# A nanobody against ribosomal protein bS20

The starting design is a 121-residue nanobody that sits against two helices, and the residues just beyond them, on small ribosomal subunit protein bS20 from Halomonadaceae. All structures and binding outcomes here are computed rather than measured.

Target: MANSKQARKRARQSEARRVLKSSQRSMARTFVKRVLKAIQTGDHSVAMTEFKKAQPVIDRIADKNVIAKKKAARIKSRLNARIKSLAA

Starting nanobody: ELQLVESGGGLVQAGGSLTVSCAASGSTSGIRRMGWSRQAPGKERELVAEIFNSGKINYADTVKGRFTISRDNAKNTLYLQMNSLKPEDTAMYYCAAFAYNPRTGFFRRYWGQGTQVTVSG

The two are predicted to dock like this:
């Protein structure tokens, strides 16, 4: 049985993948929080600047199946709607 | 509900000065930005000046150097000091506030009724 050596290798690889996905979700959350903070300033240009930075981050984690594509679309849609409420 | 009431409009000669004010009352805690817009007969309403809670200020190019926006947070009152007035500044001046609703996460825009500024000469 080669189970102990191969099992340890698979466990390390599985843990590395799990840590990577958690880091990617955390980074996307950070960018979303920056957009929300910018929205609360009441400044459309500041909010739009942060939204433009967040979009590719959200899109990339959806492309990597870290979050569902439908969830990514919902996040972007909700942020955009709030930003539009700032337009004067 | 948030209410905005402008005052201080009137008739002034070209080259003169005038201050208009806007008192905000009711649900004022959500306000993140306030400003002045104006509408002359036959024209679209245009932004004149705005001030953010951060202290950032924007002016329309047509009023830069002549108009000063300020806010007294203790009184929830917005001011527009207008110097070197021109007949082209004749308009109805409207106060606007953008208030954040924490329950919905959206902003709403509120308008006052306006105060007339007429510049003759």
């Amino acid at each position: 049985m080669a189970n102990s050596k191969q099992a340890r290798k698979r466990a390390r690889q599985s843990e590395a993948r799990r840590v990577l996905k958690s880091s990617q979700r955390s980074m996307a959350r950070t960018f979303v929080k920056r957009v929300l903070k910018a929205i609360q300033t009441g400044d459309h240009s500041v909010a739009m600047t942060e939204f433009k930075k967040a979009q590719p981050v959200i899109d990339r984690i959806a492309d990597k199946n870290v979050i569902a594509k439908k969830k990514a679309a919902r996040i972007k849609s909700r942020l955009n709607a709030r930003i539009k409420s700032l337009a004067a | 509900e948030l209410q905005l009431v402008e005052s201080g409009g009137g008739l002034v000669q070209a080259g003169g000065s005038l201050t208009v004010s806007c008192a905000a009352s009711g649900s004022t805690s959500g306000i993140r930005r306030m400003g002045w817009s104006r509408q002359a007969p036959g024209k679209e309403r245009e932004l004149v000046a705005e001030i953010f809670n951060s202290g950032k200020i924007n002016y329309a190019d047509t009023v830069k150097g002549r108009f000063t926006i300020s806010r007294d947070n203790a009184k929830n009152t917005l001011y527009l000091q207008m110097n070197s007035l021109k007949p082209e500044d004749t308009a109805m001046y409207y106060c606007a506030a953008f208030a954040y609703n924490p329950r919905t996460g959206f902003f709403r825009r509120y308008w006052g009724q306006g105060t007339q500024v007429t510049v003759s000469g």

Numbering runs sequentially along each chain, not by an antibody scheme. The site spans target residues I39 to D43 and A81 to A88.

All three binding loops take part. In CDR1, R32 hydrogen-bonds to the target backbone at Q40, and R33 does so at G42 and L86. In CDR2, F52 covers target G42 and D43, while K56 forms a salt bridge with D43. CDR3 supplies the aromatic residues F98, Y100, F106 and F107, plus a backbone hydrogen bond from T104 to target R82.

Every mutation is in the nanobody and is made on the working design, meaning the best so far.

## CDR3 and CDR2 along the helices

The first design combines F52Y and F107N. F52 lies over target G42 and D43, while F107 spans I39, Q40, G42, S85 and L86 and makes a backbone hydrogen bond to S85. Predicted affinity falls sharply. The nanobody cannot be placed reliably, so it is unclear whether the added hydroxyl or the lost ring matters more.

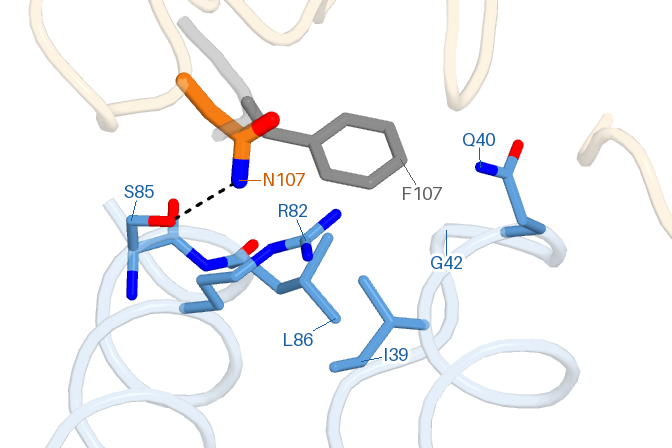
F107N near target I39, Q40, G42, S85 and L86, with the old side chain gray, the new one orange and target residues blue. Here and below, any dashes link polar atoms that lie close in one sampled model; some don't hold up in repeat predictions, and the text doesn't count them.

F106M and F107A remove neighboring rings: F106, which rests on target A81, R82 and S85, and the wide-reaching F107. This design ranks worse. Its position is uncertain, leaving no contacts to explain the loss.

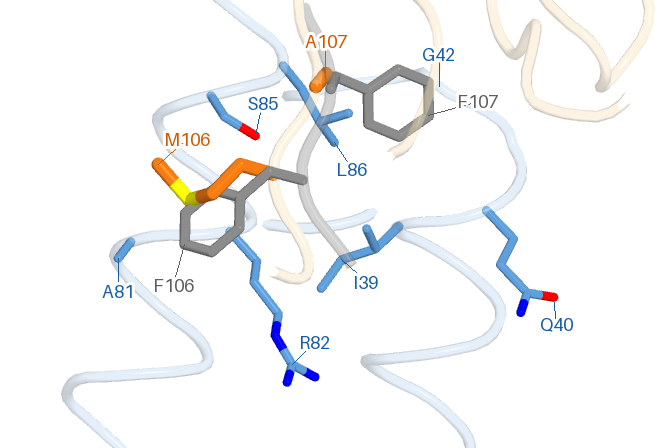
F107A and F106M beside target I39, Q40, A81, R82, S85 and L86.

F106L and F107S replace the same rings, joined by F98L at a residue touching target A88. The trio is predicted to improve binding and becomes the working design. L98 meets target L86, L106 keeps the contacts of F106, and S107 retains the backbone bond to S85.

Elsewhere, binder N53 gains hydrogen bonds to the target backbone at Q40 and T41. Binder R32 and T104 lose their hydrogen bonds, and Y100 leaves target Q40. Smaller CDR3 side chains may let CDR2 settle closer, though no single mutation can take the credit.

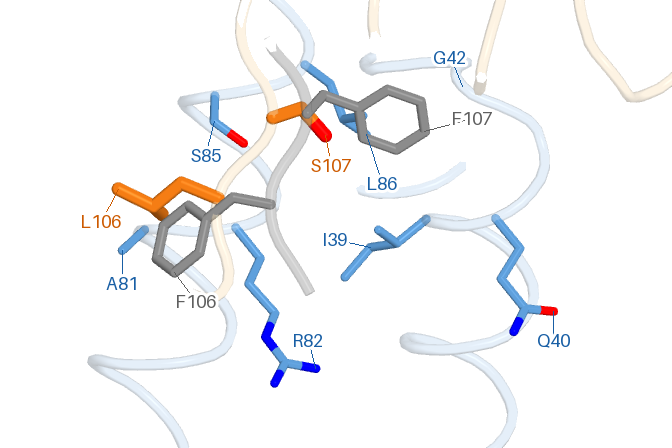
F107S and F106L with target I39, Q40, A81, R82, S85 and L86.

Next come F52R, S54G and S107D, at residues touching target G42 and D43, T41, and S85, respectively. The design ranks far worse and has no dependable pose. Placing new charges at close contacts may be costly, even with an arginine near the acidic D43.

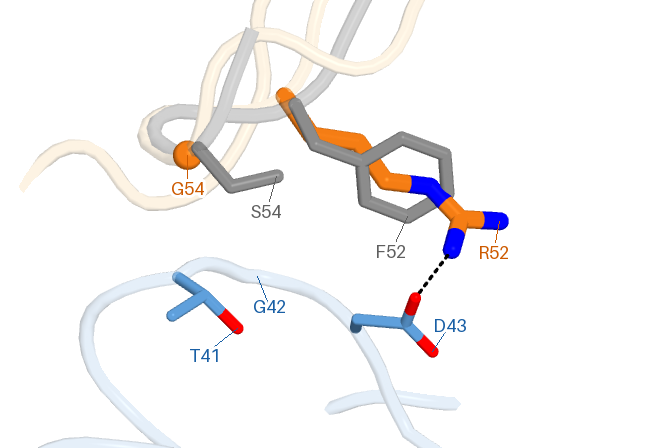
F52R and S54G beside target T41, G42 and D43.

Y100F alters a residue that now only grazes target R82, and L106Y one that lies against A81, R82 and S85. Together they are predicted to impair binding. F100 still grazes R82, while Y106 keeps A81 and R82 but loses S85, a small change that does not clearly explain the result.

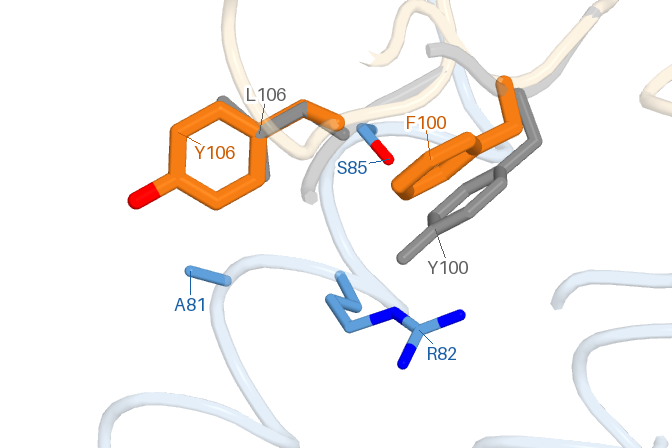
L106Y and Y100F near target A81, R82 and S85.

L98I reshapes the side chain on target L86, while Y100L removes the ring skimming R82. Predicted affinity rises, and both are carried forward. I98 reaches target L86 and A88, L100 has no lasting contact, and binder R32 now also touches L86. Isoleucine, which branches closer to the backbone, may fit this end of the helix better, although losing the tyrosine could also help.

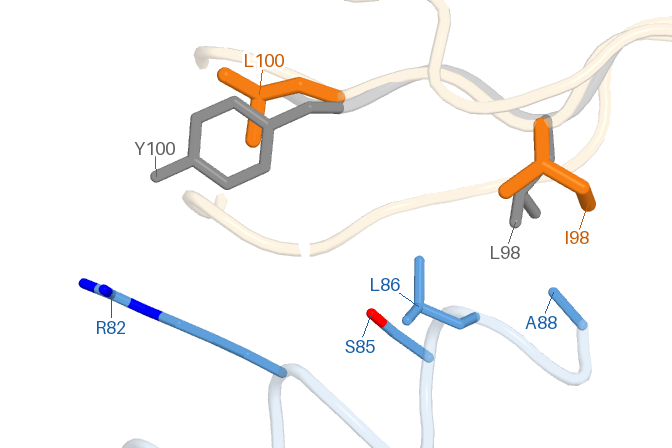
L98I and Y100L with target R82, S85, L86 and A88.

## The D43 loop and the target's C-terminal stretch

K56Y and R109F exchange positive charges for rings. K56 pairs with target D43, and R109 hydrogen-bonds to the backbone of A88. Predicted affinity drops steeply. No reliable pose emerges, but tyrosine cannot form the salt bridge, nor can a phenylalanine side chain donate that hydrogen bond, so either loss could be responsible.

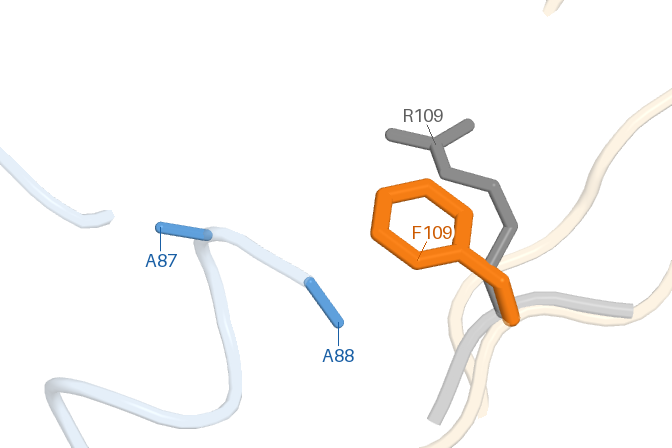
R109F, laid onto the earlier design's pose, near target A87 and A88.

F52W enlarges the ring over target G42 and D43, N53Q lengthens the residue bonded to Q40 and T41, and R108Y replaces one brushing A88. This combination ranks far worse, and its placement is unresolved. CDR2 may sit too close to the target backbone to take the extra bulk.

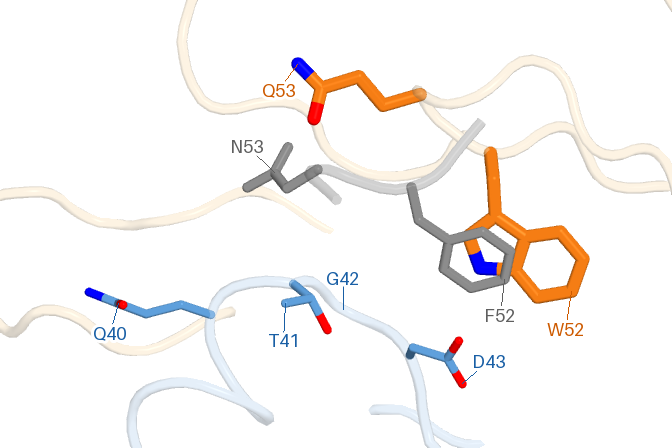
F52W and N53Q against target Q40, T41, G42 and D43.

L100Q and T104D change two residues with no consistent target contact. Predicted affinity is about the same, and neither is kept. Q100 finds no steady partner, D104 only skims target R82, and binder S107 adds a contact with L86. The opposite charges form no salt bridge, which may be why little changes.

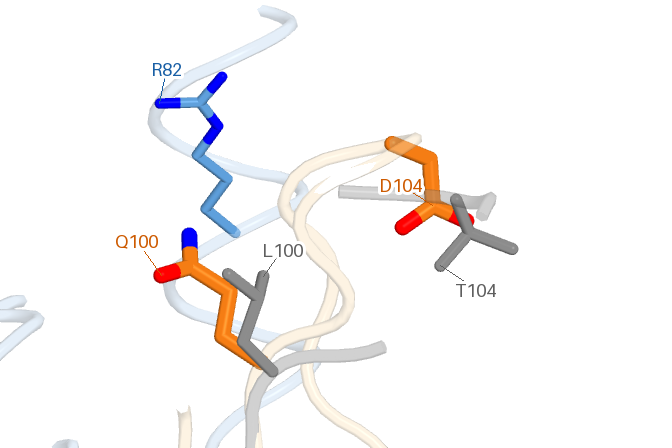
T104D and L100Q near target R82.

R32N, S54E and L106W involve all three loops. R32 leans on target Q40 and L86, S54 on T41, and L106 on A81 and R82. The set is predicted to impair binding severely. Without a trustworthy pose, crowding by tryptophan and repulsion between glutamate and target D43 are only possibilities.

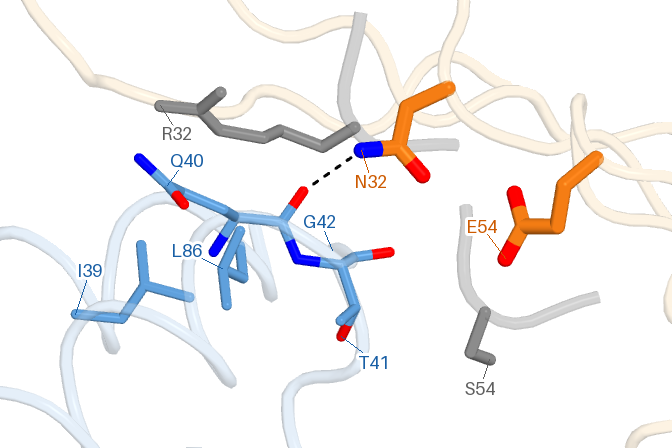
R32N and S54E with target I39, Q40, T41, G42 and L86.

Within CDR3, G105Y replaces a glycine grazing target R82, S107P the serine bonded to S85, and R109M the arginine bonded to A88. The result ranks far worse and cannot be positioned with confidence. Removing glycine and adding proline both restrict the backbone, which could distort the loop.

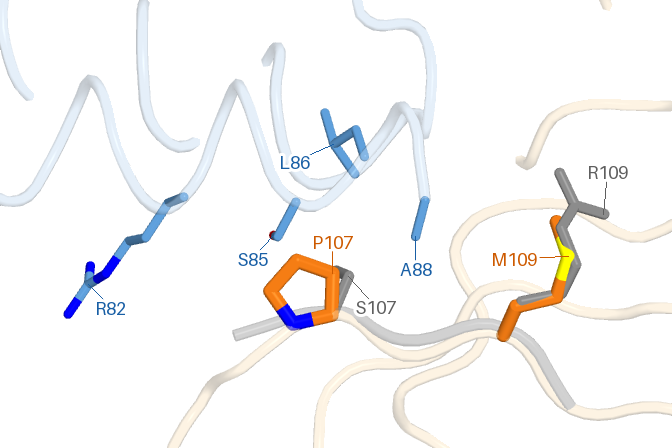
S107P and R109M, laid onto the earlier design's pose, near target R82, S85, L86 and A88.

## Around target Q40 and L86

R33Q, F52L and R108N alter the arginine bridging target G42 and L86, the ring over G42 and D43, and a glancing contact with A88. Predicted affinity falls a long way. The nanobody adopts a different pose, in which N108 hydrogen-bonds to target R82 and S85 while Q33 and L52 hold no stable contact. This suggests that R33, F52 or both help set the original orientation.

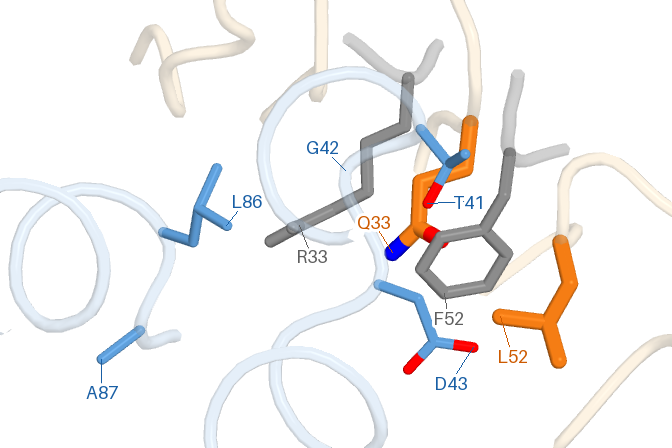
R33Q and F52L with target T41, G42, D43, L86 and A87.

R32L replaces the arginine resting on target Q40 and L86, and L100Q revisits a residue with no regular partner. The pair ranks better and becomes the working design. L32 lies against target Q40 and G42, and Q100 hydrogen-bonds to Q40. L100Q made no such bond alongside T104D, so the smaller, neutral leucine at 32 may give glutamine access.

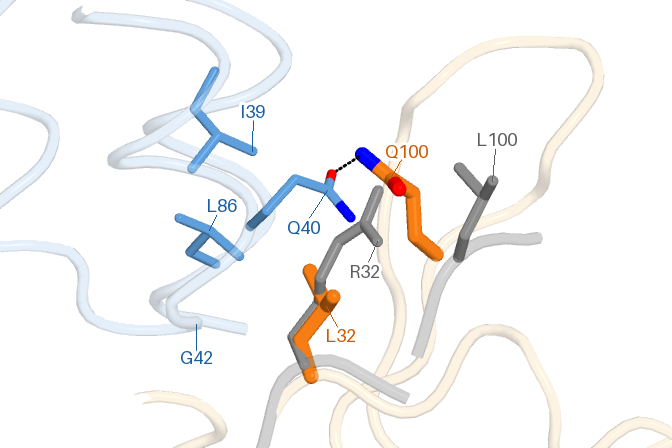
R32L and L100Q beside target I39, Q40, G42 and L86.

L32Y puts a ring where leucine meets target Q40 and G42, while I98L changes the contact with L86 and A88. A large drop in predicted affinity follows, with no credible pose. An earlier working design accommodated L98, so the bulky tyrosine is the likelier cause, though it is not tested alone.

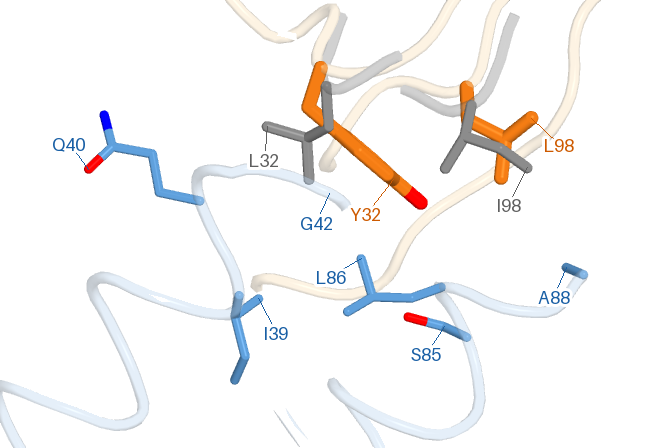
L32Y and I98L near target Q40, G42, L86 and A88.

N53Y, S54Q and R109V replace the asparagine bonded to target Q40 and T41, the serine against T41, and the arginine bonded to A88. This design ranks worse. Y53 only brushes Q40 and T41, Q54 stays on T41, and V109 touches A88 without bonding to it. The lost hydrogen bonds are a plausible reason.

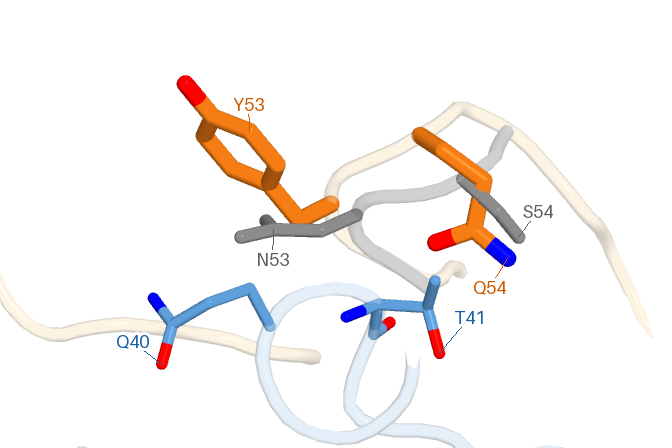
N53Y and S54Q beside target Q40 and T41.

N53S and R109L again change the residues bonded to target Q40, T41 and A88, while Q100F replaces the glutamine bonded to Q40. They are predicted to impair binding greatly. S53 still bonds to the backbone of Q40 and T41, but F100 shifts to R82 and L109 merely rests on A88. The missing bonds from positions 100 and 109 may therefore matter most.

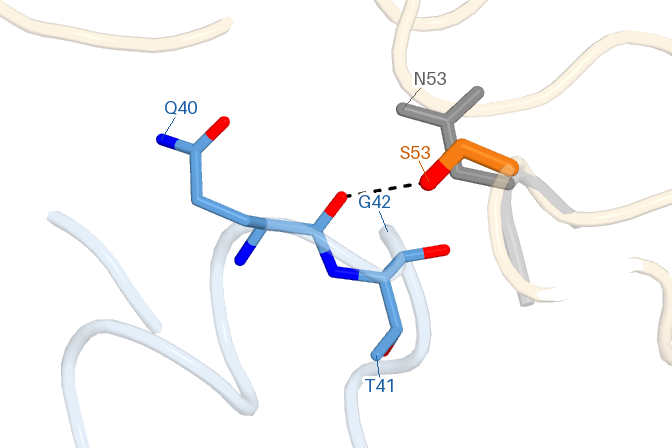
N53S with target Q40, T41 and G42.

L32H changes the leucine on target Q40 and G42, and I98G removes the side chain on L86 and A88. Predicted affinity falls heavily. H32 touches G42 and L86, G98 has no persistent contact, and the hydrogen bonds from binder R33 to G42 and Q100 to Q40 disappear. The two aliphatic side chains may help hold their polar neighbors in place.

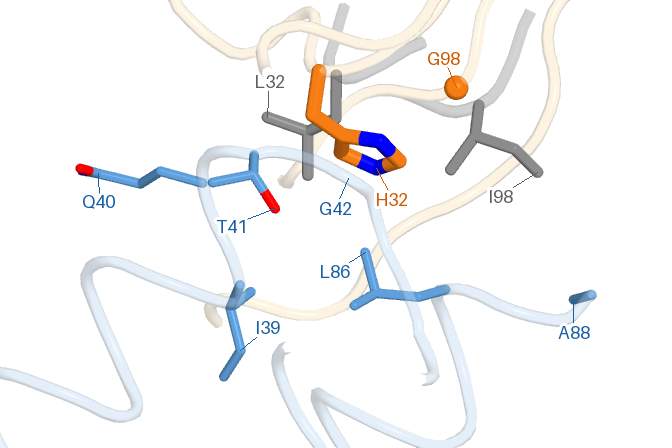
L32H and I98G near target Q40, G42, L86 and A88.

## What this target wants from a binder

The best design overall carries R32L, F98I, Y100Q, F106L and F107S. It ranks far better than the start, and its interface is predicted with confidence.

Final nanobody: ELQLVESGGGLVQAGGSLTVSCAASGSTSGILRMGWSRQAPGKERELVAEIFNSGKINYADTVKGRFTISRDNAKNTLYLQMNSLKPEDTAMYYCAAIAQNPRTGLSRRYWGQGTQVTVSG

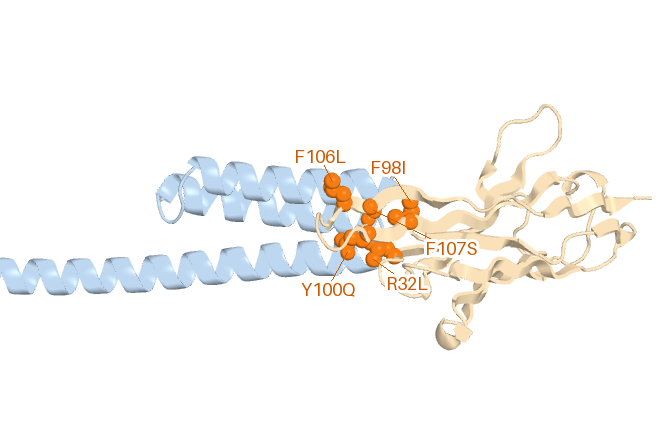
The final complex, with the target pale blue, the binder pale orange and side chains that differ from the start as orange spheres.

The predictions favor a binder that hydrogen-bonds to the target's exposed backbone: R33 to G42 and L86, N53 to Q40 and T41, and R109 to A88. Binder K56 adds a positive charge opposite D43, Q100 an amide for Q40, and S107 a backbone bond to S85 that needs no large side chain.

Around these bonds, they favor medium-sized aliphatic side chains: L32 on target Q40 and G42, I98 on L86 and A88, and L106 on A81 and R82. In CDR2, a plain phenyl ring at 52 covers G42 and D43, and a small serine at 54 meets T41.

Because mutations always come in groups, individual preferences remain inferences. With that caution, the predictions argue against replacing binder R33, F52, N53, K56 or R109, putting large rings at 32 or 106, stripping the side chain from 98, or placing proline or aspartate at 107.